# Mutating a minibinder against a Lachnospiraceae DUF1492 protein

The target was a DUF1492 domain-containing protein from Lachnospiraceae, and the sequence used may represent a single domain.

Target sequence: MLNHITTNQCRMLLQEANFIKKQYPKRIKEFQEILKEDRSLIEMSVDISAKISTNTGGHTGEIKDLENERIKNQILIRNLKTEILYMDNRLLQIKILENMMIRLKSMQVQCIEQTYFERKKPLQICQKLYISRSAYYRYLNKGIEELTKLYNQNIVSDAETENEEK

The binding site was mostly helical, with nonpolar side chains set among polar and charged ones. The binder was a helical protein of 72 residues.

Starting binder: SIDEIFDFLFDALEDDDDDEEELKEIKKELKEVRKENGMSIEDVKKGIKKAKKESPFAYQLFKKLLKAMKLE

Structure prediction before any mutation:
């Protein structure tokens, strides 16, 4: 479920976008790896249980070590699930913002892209675009304001269309 | 501006590296970025705290990184 955002939340989404896009596949890979380790620990526990049925002792320490390792893995699994869920939600919000970018003025788009997606410094952007620093901040801030408005209208417009049955 | 500090912090977090030598280098680089932006470490902490409502995720990540660099 998507809520309305403020201008500051929009700015943070734009600023987070590259980090989340880069980190998301890494977190997925880590999650898959820890799941494989958990399966391996389960298999070892089965093997030890089979030895216990033919042997009366000597395996209690191995079982406790496996239990401790599984506890550590379950904590990691829970934390990774929470982080991945957050990133899924943010990626959806970022996708919506990127789709709305096409409706901004060209200079607003270039300032936003170079600031947040390319992470260029304001001086570099001003030199490349042949604009003053005050013009750069004006394009950037107005672009973020318009993007926030478009984002929030997109949420309301979809709901209104479904309810009106037009 | 705080935006340039946040960009640096996100870049530093991308490596997922807890190596003590890397953290020392990140700390040194953060000092340079703060100087370029006219920001003290107190200014950075205040900015991170303000970001809590906008992104609790970024807030927690930045706080954890500052703690690892012993700048909390």
């Amino acid at each position: 479920m998507l809520n309305h955002i403020t201008t500051n939340q929009c700015r943070m989404l734009l600023q987070e976008a590259n980090f989340i896009k880069k980190q998301y596949p890494k977190r997925i890979k880590e999650f898959q790896e820890i799941l494989k380790e958990d399966r391996s620990l389960i298999e070892m526990s089965v093997d030890i249980s089979a030895k216990i049925s033919t042997n009366t002792g000597g395996h209690t320490g191995e079982i406790k070590d496996l239990e401790n390792e599984r506890i550590k893995n379950q904590i990691l699994i829970r934390n990774l699930k929470t982080e991945i869920l957050y990133m899924d939600n943010r990626l959806l919000q970022i996708k919506i913002l990127e789709n709305m970018m096409i409706r901004l003025k060209s200079m607003q788009v270039q300032c936003i892209e170079q600031t947040y997606f390319e992470r260029k410094k304001p001086l570099q952007i001003c030199q490349k675009l042949y604009i003053s620093r005050s013009a750069y901040y004006r394009y950037l801030n107005k672009g973020i304001e318009e993007l926030t408005k478009l984002y929030n209208q997109n949420i309301v417009s979809d709901a209104e269309t479904e309810n009106e049955e037009k | 501006s705080i935006d340039e500090i946040f960009d640096f912090l996100f870049d530093a977090l991308e490596d997922d590296d807890d190596d003590e030598e890397e953290l020392k280098e990140i700390k040194k680089e953060l000092k340079e970025v703060r100087k370029e932006n006219g920001m003290s470490i107190e200014d950075v902490k205040k900015g991170i705290k303000k970001a809590k409502k906008e992104s609790p995720f970024a807030y927690q990540l930045f706080k954890k990184l500052l703690k690892a660099m012993k700048l909390e």

At the outset, Phe6, Phe10 and Leu13 of the binder's first helix lay along a target surface running from Met12 to Phe19. From the fourth helix, binder Phe57 and Leu61 also reached target Phe19. All structures and changes in binding were computed, not measured. Each variant was made from the best design so far, called the working design, and compared with it.

## Glutamate 4 to aspartate

Shortening this first-helix side chain worsened predicted binding. Glu4 had only grazed target Lys121 and Pro122, and the variant could not be placed reliably on the target. Such marginal contacts did not explain the loss.

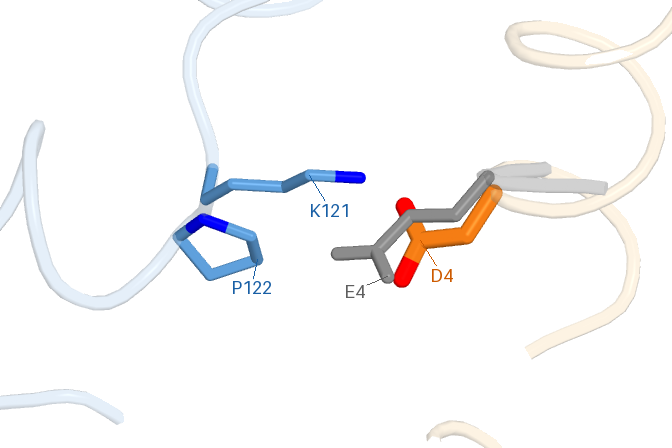
Glutamate 4 to aspartate beside target Lys121 and Pro122, with the old side chain gray, the new one orange and target residues blue. Each close-up shows one of several predicted models, with close polar atoms joined by dashes; the text follows the consensus of the predictions, so the two can differ.

## Glutamate 36 to aspartate, glutamate 54 to aspartate and proline 56 to tyrosine

In predicted binding, this variant was severely impaired. Glu54, in the third helix, had rested against target Asn8, Gln9 and Met12, with a backbone hydrogen bond to Arg90. Binder Glu36 in the second helix and Pro56 in the fourth had made no steady contact. No dependable complex emerged, and the three effects could not be separated.

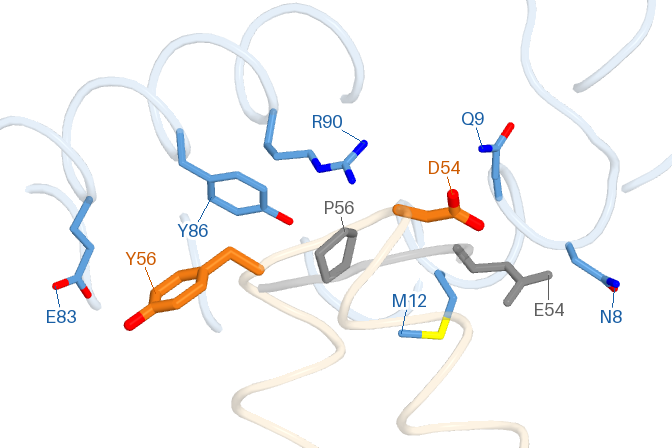
Glutamate 54 to aspartate and proline 56 to tyrosine, overlaid on the earlier pose near target Gln9, Met12, Tyr86 and Arg90.

## Phenylalanine 10 to methionine and phenylalanine 57 to serine

Given these two mutations, the binder was expected to bind far worse. Phe10 had covered target Gln15, Glu16 and Phe19, while Phe57 had met target Phe19, Glu83, Tyr86 and Met87. The variant's position was uncertain, but losing both rings probably removed much of the nonpolar packing around target Phe19.

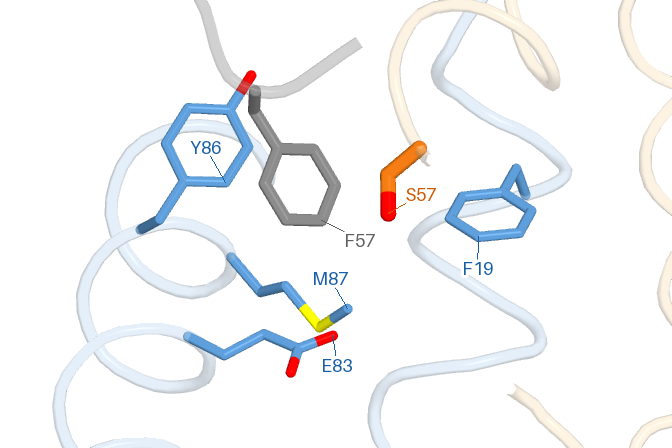
Phenylalanine 57 to serine, overlaid on the earlier pose near target Phe19, Glu83, Tyr86 and Met87.

## Glutamate 4 to arginine and leucine 61 to isoleucine

Predicted affinity fell sharply with this pair, and no binding geometry could be trusted. One mutation reversed a charge near target Lys121, and the other moved the branch point of a side chain touching target Phe19. Repulsion, altered packing or both may have contributed.

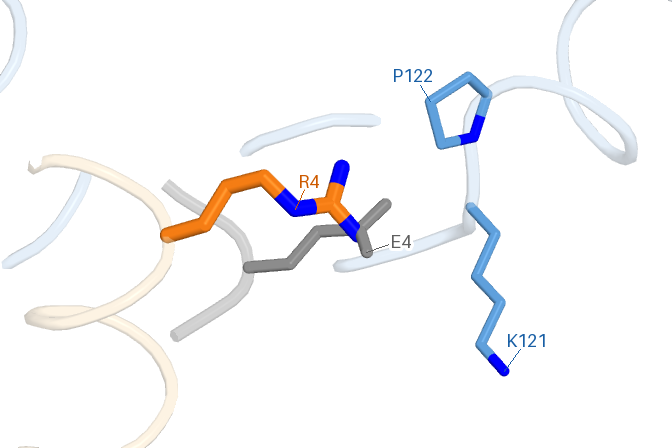
Glutamate 4 to arginine beside target Lys121 and Pro122.

## Phenylalanine 6 to asparagine, glutamate 14 to lysine and glutamate 54 to glutamine

The complex bearing these mutations was predicted to be far looser, with no well-defined arrangement. Phe6 had packed against target Met12 and Gln15, and Glu14, also in the first helix, had formed salt bridges with target Lys22 and Arg119. A lysine would tend to repel those partners, although the lost ring and the neutralized position 54 could also have mattered.

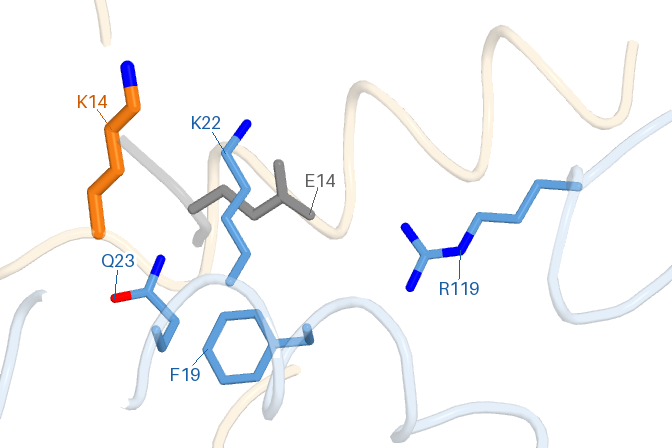
Glutamate 14 to lysine, overlaid on the earlier pose near target Phe19, Lys22, Gln23 and Arg119.

## Aspartate 3 to tyrosine and glutamate 54 to aspartate

This variant was predicted to bind much more tightly and became the working design. In the first helix, Tyr3 kept the backbone hydrogen bond to target Gln15 and added packing against target Arg11 and Gln15. The shorter Asp54 retained target Asn8 and Gln9 but gave up Met12 and Arg90. Binder Phe57 exchanged target Glu83 for Ile20, and binder Ser55 lost its hydrogen bond to target Tyr86.

An aromatic ring can lie along the methylene groups of arginine and glutamine, which offered a plausible source of the gain, but neither mutation was tested alone.

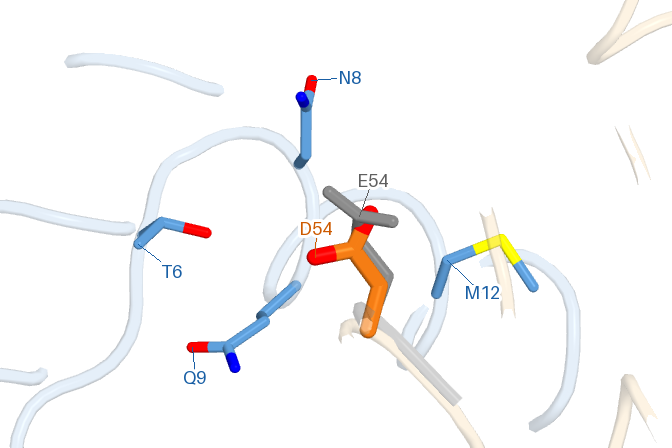
Glutamate 54 to aspartate beside target Thr6, Asn8, Gln9 and Met12.

## Aspartate 11 to serine, leucine 61 to alanine and methionine 69 to leucine

These mutations improved predicted binding, and all three were carried forward. Ser11, in the first helix, gave up a salt bridge to target Arg119. In the fourth helix, Ala61 still touched target Phe19, and position 69 remained without a steady partner.

Elsewhere, binder Glu14 traded its salt bridge with target Lys22 for backbone-mediated hydrogen bonds with target Phe19 and Lys22, and binder Asp16 gained a salt bridge to target Lys26. The smaller side chains may have let the binder settle differently.

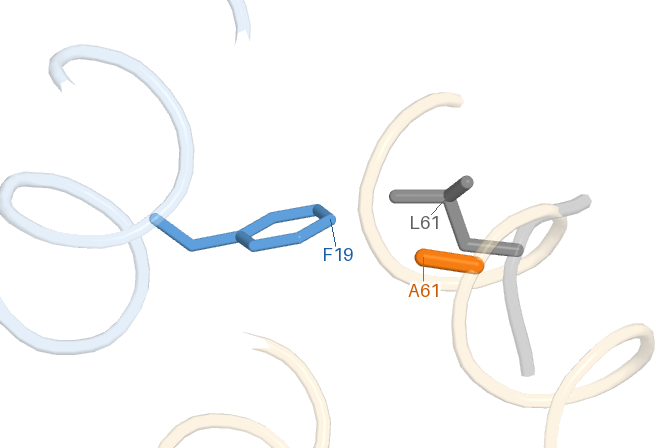
Leucine 61 to alanine beside target Phe19.

## Phenylalanine 6 to tyrosine, glutamate 14 to lysine and alanine 58 to valine

Modelled binding was greatly impaired in this variant. Tyr6 reached target Gln15 as well as Met12, and Val58 in the fourth helix pressed against target Glu16. Lys14, however, kept none of the glutamate's contacts with target Asn18, Phe19, Lys22 and Arg119. Binder Asp15 paired with target Lys22 and Lys26, while binder Asp16 lost the latter. Charge reversal beside this basic patch was again a reasonable, though unisolated, suspect.

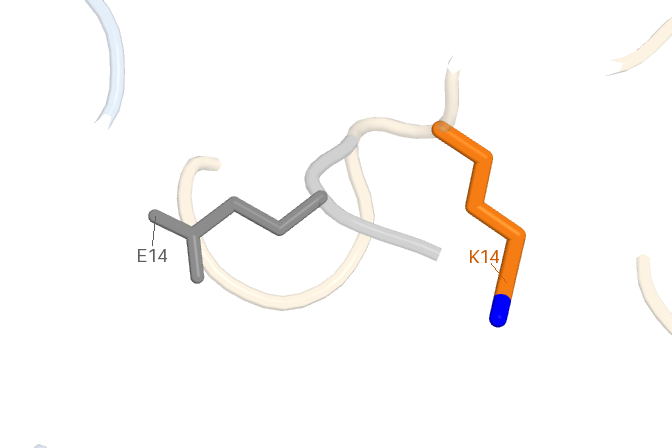
Glutamate 14 to lysine, with the old binder overlaid on the new pose and no target residue near enough to draw.

## Aspartate 16 to glutamine and proline 56 to leucine

With this pair, the binder was expected to bind far worse, and it found no convincing placement. Asp16, in a loop, had formed salt bridges with target Lys22 and Lys26, which neutral glutamine could not reproduce. Pro56 had only brushed target Tyr86, and its share in the loss was unknown.

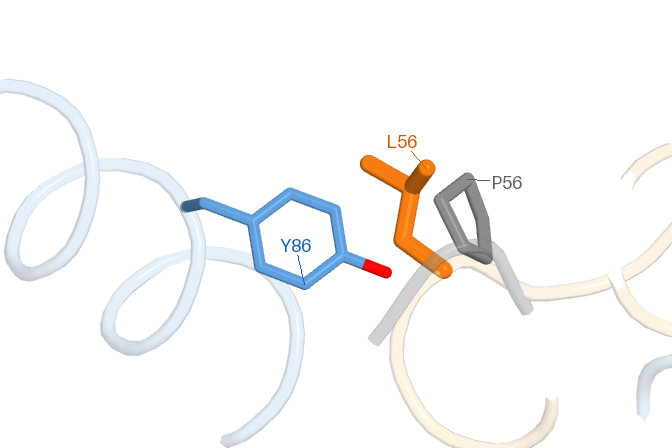
Proline 56 to leucine, overlaid on the earlier pose near target Tyr86.

## Phenylalanine 10 to tyrosine, serine 55 to valine and phenylalanine 57 to histidine

Computed affinity dropped steeply for this variant, leaving its geometry unresolved. Ser55, in the loop before the fourth helix, had touched target Met12 and hydrogen-bonded to Glu16. Valine removed its hydroxyl, while both binder rings against target Phe19 became more polar. Any of these changes could have spoiled the match.

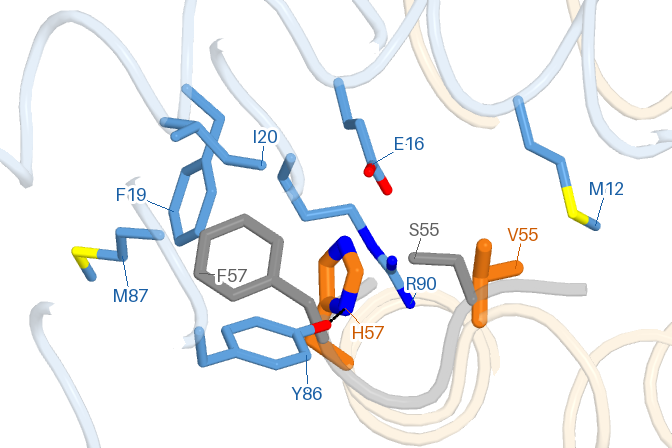
Phenylalanine 57 to histidine and serine 55 to valine near target Met12, Glu16, Phe19 and Tyr86.

## Lysine 53 to leucine

The complex with leucine at this third-helix position was predicted to be far looser and could not be modelled with confidence. Lys53 had made no steady contact with the target, so the interface offered no explanation.

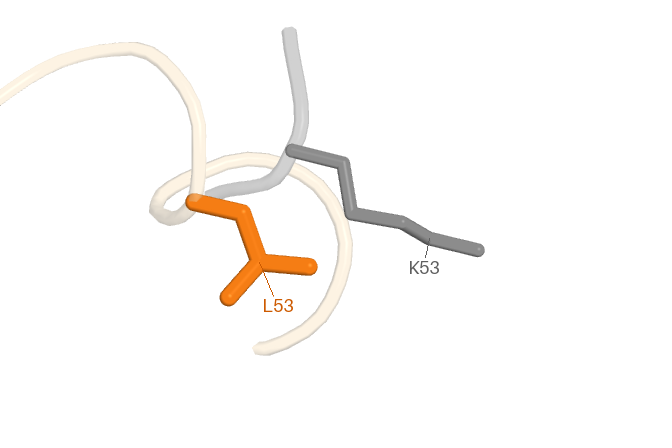
Lysine 53 to leucine, with no target residue near enough to draw.

## Proline 56 to phenylalanine

The phenylalanine variant was predicted to bind more tightly and became the working design. Where proline had scarcely reached target Tyr86, Phe56 packed against it and made a backbone hydrogen bond to it. Binder Tyr3 also gained contact with target Met12, and binder Phe57 with target Glu16.

Here the gain belonged to a single mutation, which probably helped by supplying an aromatic face and the backbone NH that proline lacks. Tyrosine and leucine also supply that NH, but their poor outcomes had come alongside other mutations and did not test the idea.

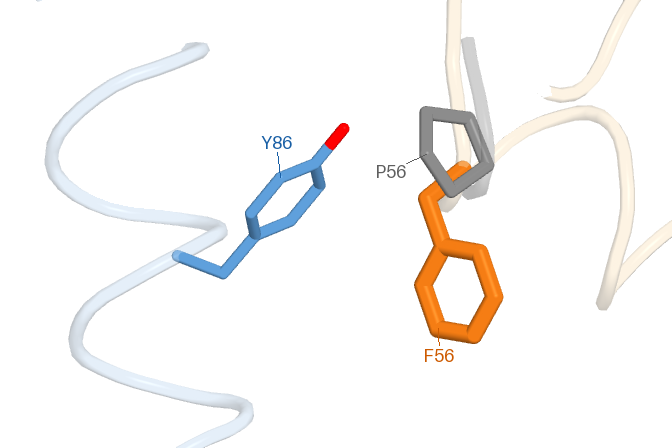
Proline 56 to phenylalanine beside target Tyr86.

## Serine 11 to tyrosine and phenylalanine 57 to glycine

This pair worsened predicted binding. Tyr11, like serine, only skimmed target Arg119. Gly57 made a backbone hydrogen bond to target Tyr86 as binder Phe56 lost its own, and the former ring's packing against target Glu16, Phe19, Ile20, Gln23 and Tyr86 disappeared. New contacts elsewhere, including binder Phe10 with target Met12, apparently did not compensate.

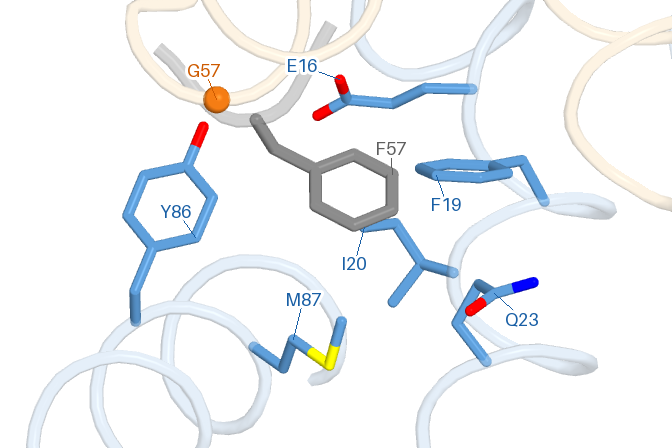
Phenylalanine 57 to glycine near target Glu16, Phe19, Ile20, Gln23 and Tyr86.

## Tyrosine 3 to glutamate and phenylalanine 10 to serine

Predicted binding was badly impaired by these mutations, and no reliable complex was obtained. Tyr3 had engaged target Asn8, Arg11, Met12 and Gln15, and Phe10 had continued the contact as far as target Phe19. Smaller polar side chains probably could not cover this stretch of helix.

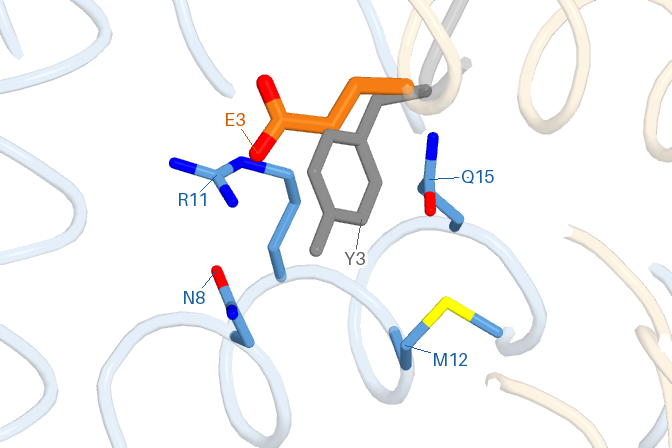
Tyrosine 3 to glutamate, overlaid on the earlier pose near target Asn8, Arg11, Met12 and Gln15.

## Leucine 13 to phenylalanine and isoleucine 41 to leucine

Given these mutations, the binder was expected to bind much more weakly. Leu13 had packed against target Phe19, whereas the larger Phe13 only grazed target Phe19 and Gln23. Neighbouring Glu14 shifted its hydrogen bonding from target Phe19 and Lys22 to Gln23, and binder Asp7 left target Tyr116. The ring may have displaced the first helix, although position 41 in the third helix, without steady target contact, could have acted through the fold.

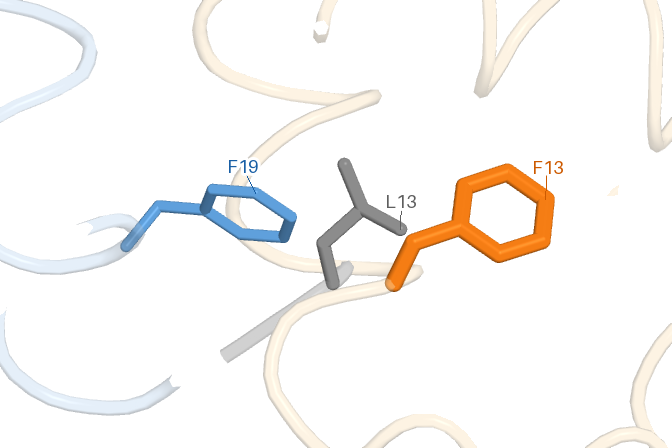
Leucine 13 to phenylalanine beside target Phe19.

## Aspartate 7 to glutamate and glutamate 14 to glutamine

Predicted affinity fell markedly with these first-helix mutations. Asp7 had hydrogen-bonded to target Gln15 and packed against Tyr116, but the longer Glu7 made only glancing contacts. Gln14 still touched target Phe19 but lost the hydrogen bond to its backbone and the salt bridge to target Arg119. Length at one position and charge at the other may both have mattered.

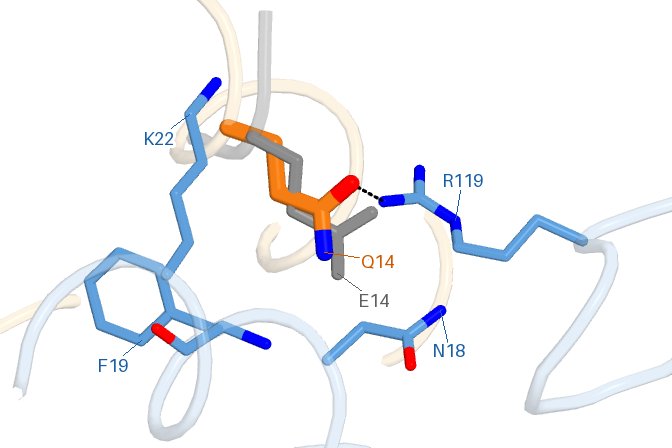
Glutamate 14 to glutamine near target Asn18, Phe19, Lys22 and Arg119.

## Serine 55 to arginine

The complex bearing arginine in this loop was predicted to be far looser, and its arrangement was uncertain. Ser55 had sat against target Met12 while hydrogen-bonding to target Glu16 and Arg90. Arginine was probably too bulky for that space and may have been repelled by target Arg90.

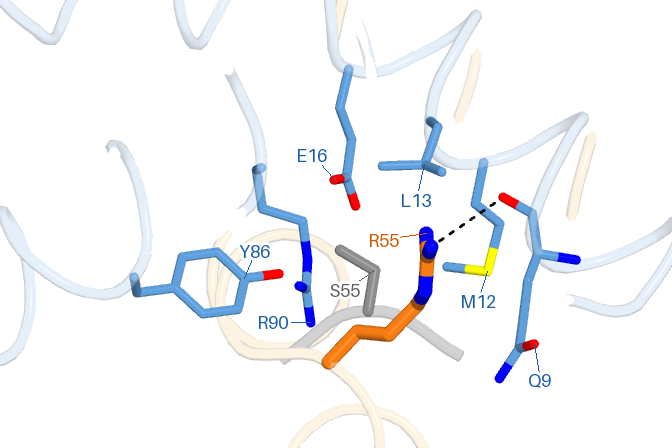
Serine 55 to arginine near target Met12, Glu16, Tyr86 and Arg90.

## The final design and the target's preferences

The best design was the one obtained with proline 56 to phenylalanine, and it was predicted to bind far better than the start. It also carried aspartate 3 to tyrosine, aspartate 11 to serine, glutamate 54 to aspartate, leucine 61 to alanine and methionine 69 to leucine. Its interface was modelled with confidence.

Final binder: SIYEIFDFLFSALEDDDDDEEELKEIKKELKEVRKENGMSIEDVKKGIKKAKKDSFFAYQAFKKLLKALKLE

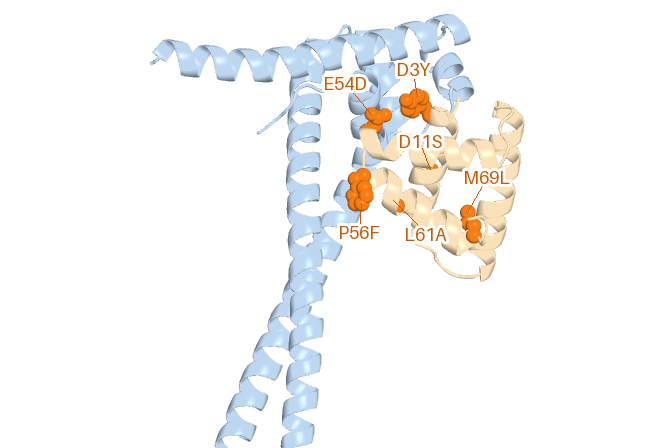
The final complex, with the target pale blue, the binder pale orange and side chains that differ from the start as orange spheres.

The predictions favored aromatic side chains at binder positions 3, 6, 10, 56 and 57, covering the target from Arg11 and Met12 to Phe19, Ile20 and Tyr86. Binder Leu13 and Ala61 completed the packing around target Phe19. Among polar contacts, they favored acidic binder residues at 14 and 16 facing target Lys22, Lys26 and Arg119, a short Asp7 beside target Gln15, and a small Ser55 between target Glu16 and Arg90.

They disfavored variants that removed the rings at binder positions 10 or 57, neutralized or reversed the acids facing the basic patch, or enlarged positions 7, 13 or 55. Most of these preferences were inferred from combined mutations. Single mutations supported Phe56 and Ser55 directly, and also cautioned against aspartate at 4 and leucine at 53, where the original side chains had made little or no contact.